Student: The target is bis(5'-nucleosyl)-tetraphosphatase [asymmetrical] from Clostridiaceae: MGIQFGQEREKSYGAVIINEKKEFLLIRHKNGGHWDFPKGHKEAGESSKETALREVLEETGLTVRLIEGFKEKSRYSPKPGVEKTVTFYLGFSMGEVQIQEEEILDFEYLTYDEAKARITFKESKSIIASAKQFIDTYLQSNED

The starting nanobody, numbered sequentially like the target, is: EVQLVESGGGLVQAGGSLRLSCVASGIDLSKSIMAWYRQPPGNERDWVATIYKSIIKYADSVKGRFTVSRDNAKNTLYLQMNSLEPEDTATYYCWDVNNDIWGQGTLVTVSS

Tutor: All structures and binding effects here are computed predictions, not experimental measurements.

Student: Does the binder substitution Ala59→Leu bring about stronger binding than the starting sequence has?

Tutor: No, predicted binding weakens. Either side chain at this CDR2 position only grazes target Glu96 and Gln98, but neighboring binder Asp60 loses its backbone hydrogen bond to Glu96.

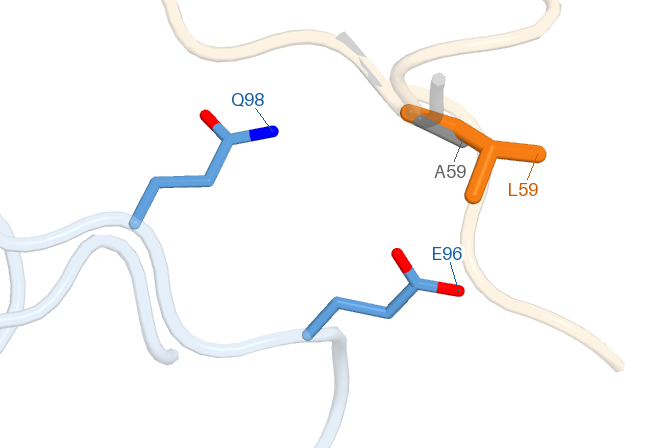
Ala59→Leu is shown near target Glu96 and Gln98, with the old side chain gray, the new one orange and target residues blue. Dashes in these pictures mark polar contacts in a single prediction; the text goes by what most predictions agree on, which may be fewer bonds.

Student: Where does Ala59→Val stand relative to the parent sequence, the best design so far?

Tutor: Behind it in predicted binding. Valine adds no real contact, and the same Asp60 hydrogen bond disappears. Both substitutions may disturb the adjacent backbone, so alanine stays.

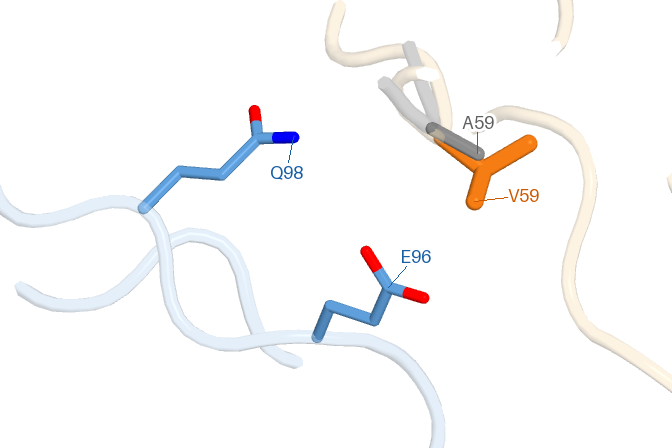
Ala59→Val is shown near target Glu96 and Gln98.

Student: Good or bad for binding: Thr50→Ile, Lys53→Met and Asp100→Tyr together?

Tutor: Very bad, by prediction. In the parent sequence, Thr50 in CDR2 rests against target Leu57 and Thr63, binder Lys53 brushes target Glu43, and Asp100 in CDR3 forms a salt bridge with target Arg65. The variant cannot be placed reliably on the target, so the cause remains unclear.

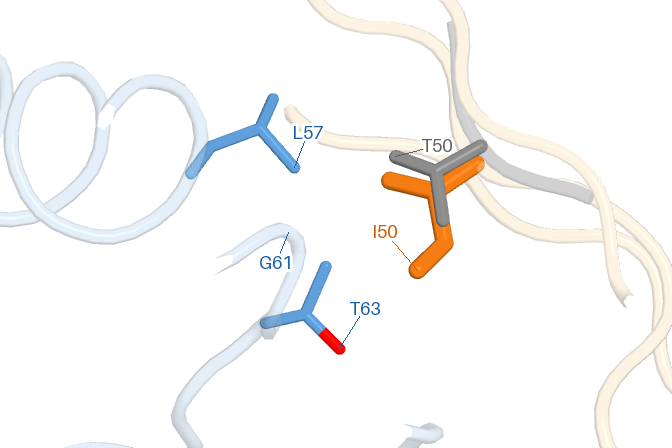
Thr50→Ile is shown with target Leu57, Gly61 and Thr63.

Student: Which direction does affinity move with Ile55→Lys and Asn98→Asp?

Tutor: Sharply downward, as modelled. Binder position 55 trades packing against target Leu57 and Glu58 for a salt bridge to Glu58, and binder Lys53 gains one to target Glu43. However, the new Asp98 puts a negative charge near target Glu50. Repulsion and lost packing may outweigh both bridges.

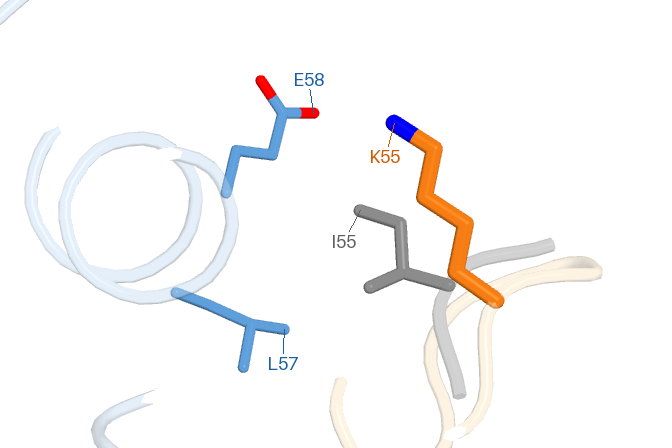
Ile55→Lys is shown with target Leu57 and Glu58.

Student: Does Trp95→Tyr strengthen binding?

Tutor: No; predicted binding roughly matches the parent sequence, which is retained. Either ring at this CDR3 position lies against target Met94, so the smaller aromatic seems sufficient here.

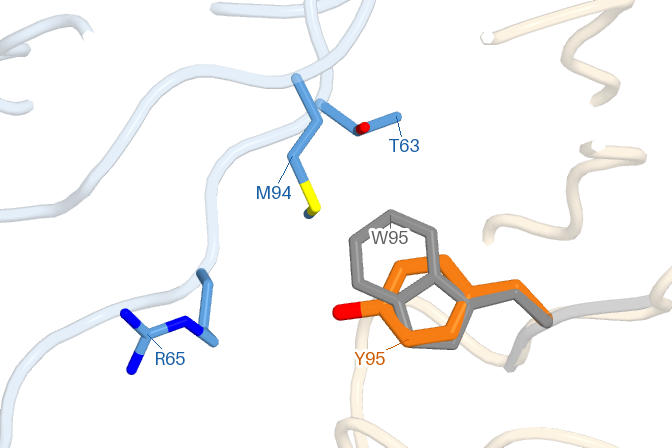
Trp95→Tyr is shown with target Thr63, Arg65 and Met94.

Student: Where does the variant with Thr50→Met and Lys57→Met stand?

Tutor: Far behind in the predictions. The original threonine contacts target Leu57 and Thr63, and the lysine contacts target Gly61, but the variant has no dependable binding geometry. Both steps that enlarge binder Thr50 end this way, hinting at limited room, though neither isolates it.

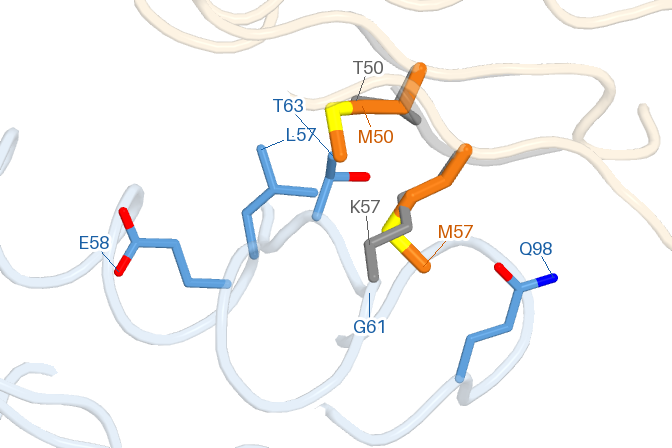
Lys57→Met and Thr50→Met are overlaid on the earlier design's pose, with target Leu57, Glu58, Gly61, Thr63 and Gln98.

Student: Good or bad: Tyr58→Ser with Val97→Gln?

Tutor: Good, with a large predicted gain, and this becomes the parent sequence. In CDR2, serine keeps tyrosine's backbone hydrogen bond to target Gln98. In CDR3, valine packs against target Thr63, while the longer glutamine also reaches target Leu53 and Val64, hydrogen bonding to the latter's backbone. Either substitution could account for the gain.

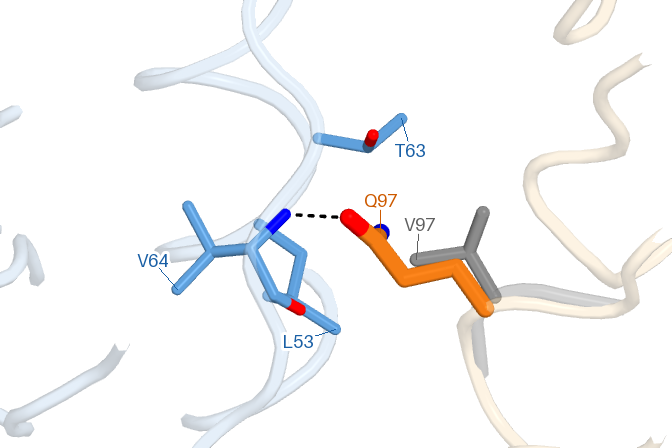
Val97→Gln is shown with target Leu53, Thr63 and Val64.

Student: Which way does affinity move with Gln97→Val and Asp100→Asn?

Tutor: Steeply downward, by prediction. Valine still meets target Leu53 and Thr63, but its side chain cannot hydrogen bond to target Val64. Neutral asparagine stays against target Arg65 without the salt bridge. Losing both polar links at once may be what hurts in this parent sequence.

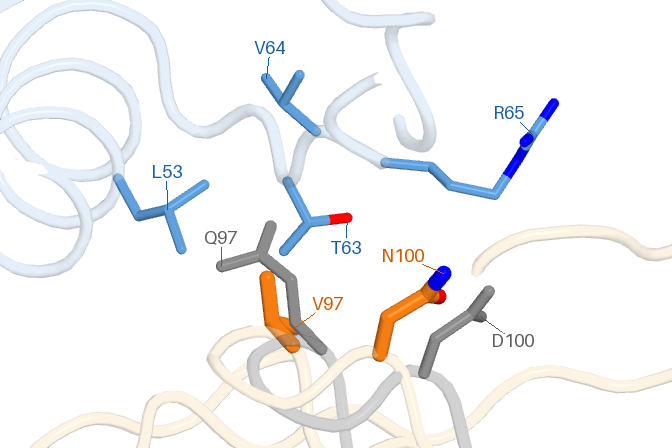
Gln97→Val and Asp100→Asn are shown with target Leu53, Thr63, Val64 and Arg65.

Student: Do Ser58→Leu, Asn98→Lys and Asp100→Tyr bring about stronger binding?

Tutor: No; computed binding is about level, so none is kept. Leucine preserves the backbone bond to target Gln98, and lysine only skims target Glu50. Tyrosine gives up the salt bridge to target Arg65 but still packs there, adding a hydrogen bond to the backbone of target Leu66. Elsewhere, binder Lys57 gains packing while binder Tyr37, Thr50 and Asp60 lose contacts, so the effects may cancel.

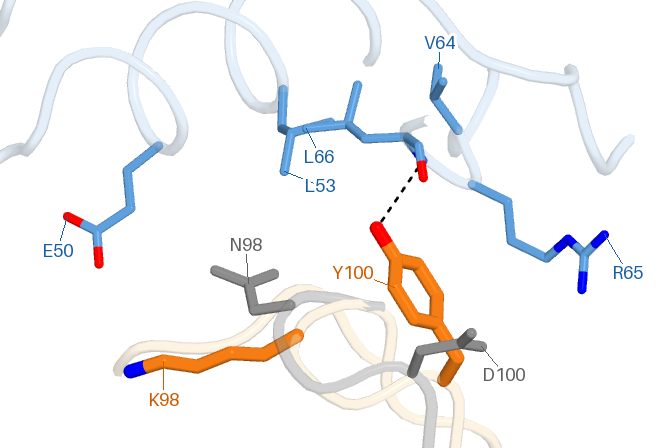
Asp100→Tyr and Asn98→Lys are shown with target Glu50, Leu53, Val64, Arg65 and Leu66.

Student: Where does Lys53→Arg stand relative to the parent sequence?

Tutor: About level in predicted binding, so lysine stays. Arginine forms a salt bridge with target Glu43 where lysine has no lasting contact. Surface charge pairs often yield little, because water already solvates both partners well.

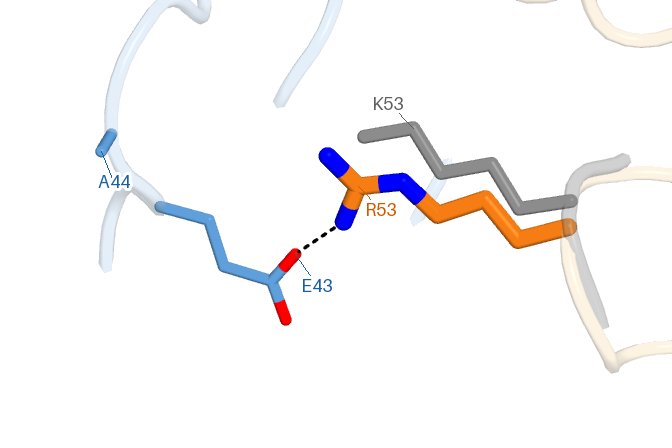
Lys53→Arg is shown with target Glu43 and Ala44.

Student: Good or bad for binding: Tyr52→Gln?

Tutor: Bad, with a large predicted loss. Both side chains at this CDR2 position lean on target Arg54, but a broad, rigid ring probably supports it better than a flexible amide. Binder Asp100 also loses its salt bridge to target Arg65, suggesting a wider shift.

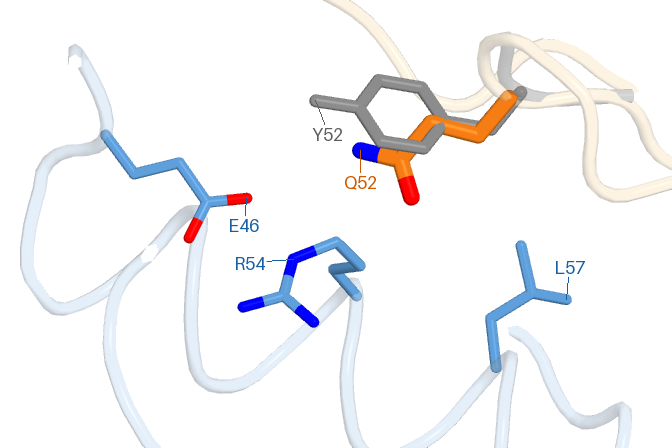
Tyr52→Gln is shown with target Glu46, Arg54 and Leu57.

Student: Which direction does affinity move with Lys53→Arg, Lys57→Leu and Asn98→Phe?

Tutor: Upward in the predictions, and all three enter the parent sequence. Arginine pairs with target Glu43, despite the like charge of target Arg54 nearby. Leucine keeps lysine's contact with target Gly61. Phenylalanine settles against target Glu50 and Leu53, which asparagine hardly reaches, and binder Tyr52 gains contact with target Leu57. Since arginine alone changes little, the added nonpolar surface plausibly contributes.

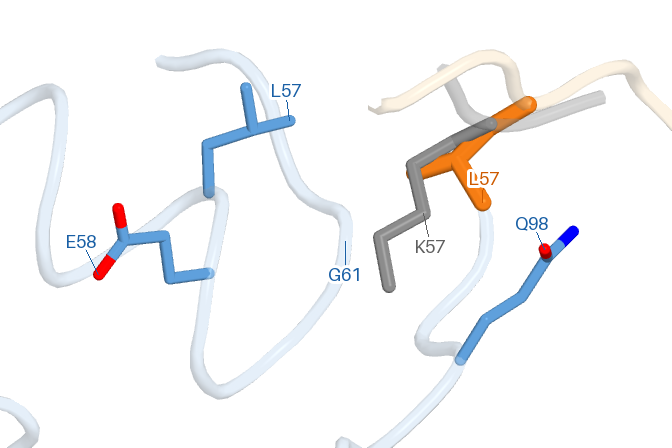
Binder Lys57→Leu is shown with target Leu57, Glu58, Gly61 and Gln98.

Student: Does Gln97→Val on its own strengthen binding?

Tutor: Yes, stronger binding is predicted, and valine is carried forward. In this parent sequence, glutamine no longer hydrogen bonds to target Val64, and both residues contact target Leu53 and Thr63. A compact hydrophobic group probably suits that role better than an amide lacking its partner. Binder Asp100 also gains packing against target Arg65, while framework Tyr37 loses contact with target Met94.

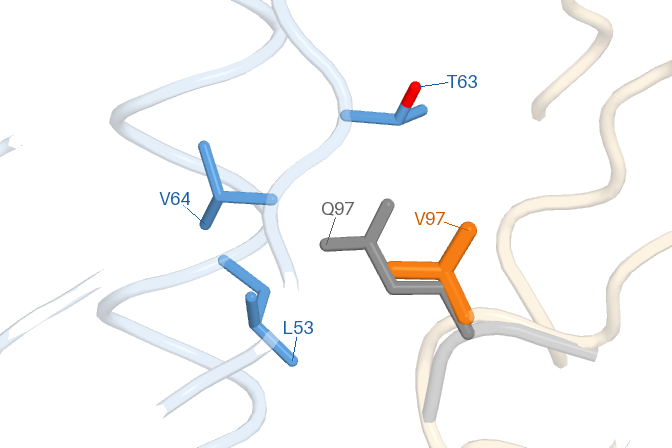
Gln97→Val is shown with target Leu53, Thr63 and Val64.

Student: Where does Arg53→Lys with Asp100→Asn stand?

Tutor: Roughly level, as computed, and neither is adopted. The salt bridge to target Glu43 goes and contact with target Arg65 fades, while binder Tyr37 regains target Met94. Binder Asp100 has no salt bridge to lose here, which may explain why asparagine is now tolerated.

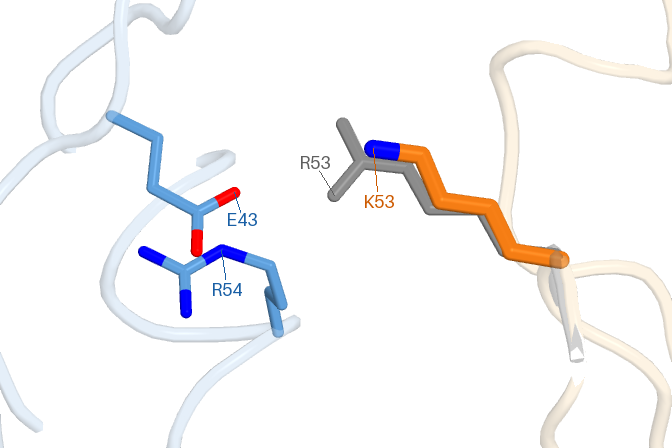
Arg53→Lys is shown with target Glu43 and Arg54.

Student: Good or bad: Tyr52→Leu with Asp100→Glu?

Tutor: Very bad for predicted binding. The original tyrosine covers target Arg54 and Leu57, and the aspartate meets target Arg65. No trustworthy placement emerges for the variant. Losing the ring is a reasonable suspect given Tyr52→Gln, but the longer acid could also matter.

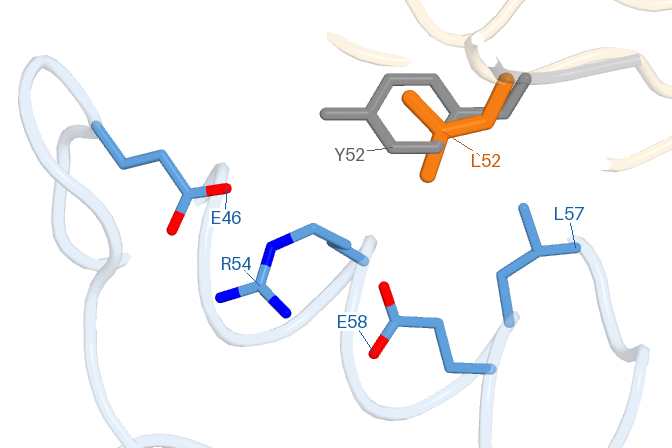
Tyr52→Leu is shown with target Glu46, Arg54, Leu57 and Glu58.

Student: Which way does affinity move with Arg53→Lys and Phe98→Gln?

Tutor: Far downward, by prediction. This step removes the arginine paired with target Glu43 and the ring against target Glu50 and Leu53, and the new contacts are uncertain. Since earlier steps tolerate lysine at binder position 53, replacing phenylalanine is the likelier cause.

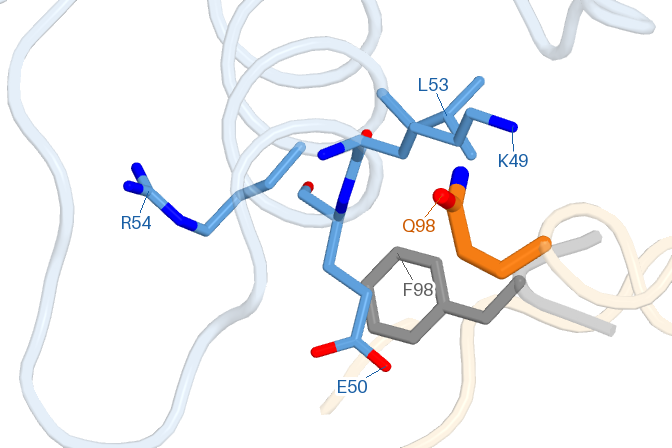
Phe98→Gln is overlaid on the earlier design's pose, with target Lys49, Glu50, Leu53 and Arg54.

Student: Do Ala35→Pro and Ser58→Lys bring about stronger binding?

Tutor: No, modelled binding weakens. Proline in CDR1 grazes target Thr63 as alanine does, and lysine keeps the backbone bond to target Gln98. However, binder Thr50 and Ile55 come off target Leu57, and Thr50 also leaves target Thr63. Binder Tyr37, Trp95 and Trp102 gain packing against target Met94, apparently too little compensation.

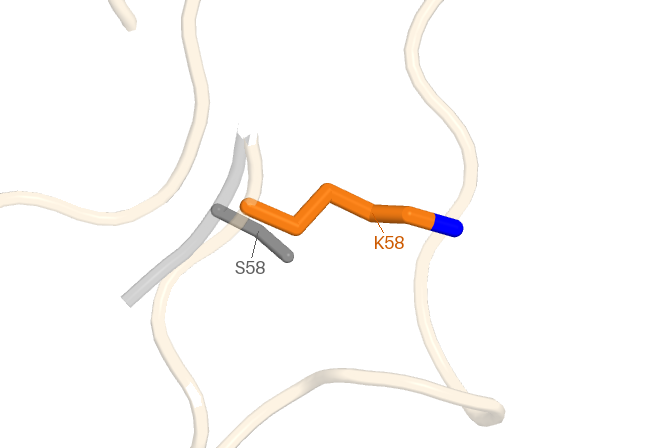
Ser58→Lys is shown with no target residue close enough to draw.

Student: Where does Ala59→Lys stand relative to the parent sequence?

Tutor: About level in the predictions, so alanine stays. Both only brush target Glu96 and Gln98. Unlike leucine and valine earlier, lysine spares the backbone bond of binder Asp60, so size alone seems not to explain those losses.

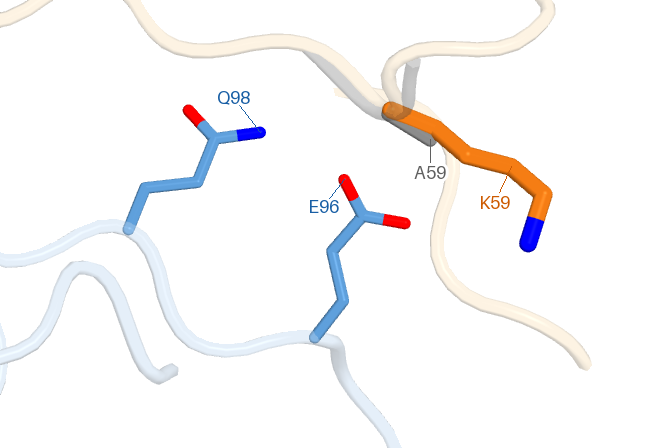
Ala59→Lys is shown near target Glu96 and Gln98.

Student: Which design is best overall?

Tutor: The one carrying Lys53→Arg, Lys57→Leu, Tyr58→Ser and Asn98→Phe. Its interface is confidently modelled, and its predicted binding is far better than at the start: EVQLVESGGGLVQAGGSLRLSCVASGIDLSKSIMAWYRQPPGNERDWVATIYRSIILSADSVKGRFTVSRDNAKNTLYLQMNSLEPEDTATYYCWDVFNDIWGQGTLVTVSS

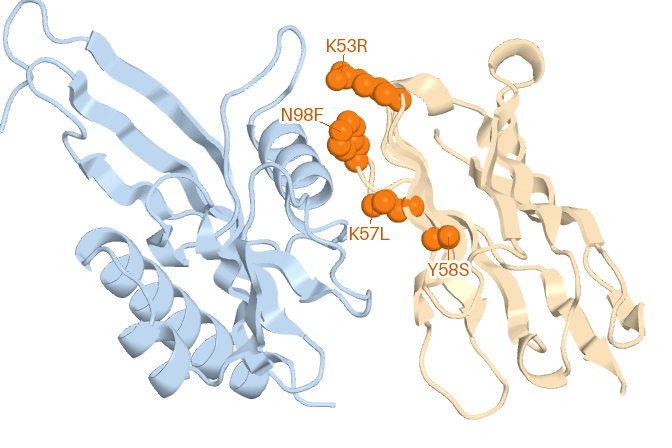
The final complex has the target in pale blue and the binder in pale orange, with side chains that differ from the start as orange spheres.

Student: What does this target want from a binder?

Tutor: The predictions favor nonpolar coverage of the target helix bearing Glu50, Leu53, Arg54 and Leu57. The binder supplies it with aromatics at 52 and 98, isoleucines at 33 and 55, a small threonine at 50, and valine at 97 when glutamine lacks its hydrogen bond.

Along the target's loops, they favor keeping binder Trp47 against target Gly95, Glu96 and Gln98, an aromatic at binder position 95, and binder Leu57 against target Gly61. Hydrogen bonds link binder Tyr37 to target Thr63, and backbone bonds join binder Ser58 and Asp60 to target Gln98 and Glu96. Several of these positions are never varied alone, so their roles are inferred from contacts.

The predictions argue against removing the binder's rings at 52 or 98 and against leucine or valine at 59. More tentatively, they disfavor bulk at 50 and an acid beside target Glu50. Extra salt bridges appear to be a poor trade for close packing.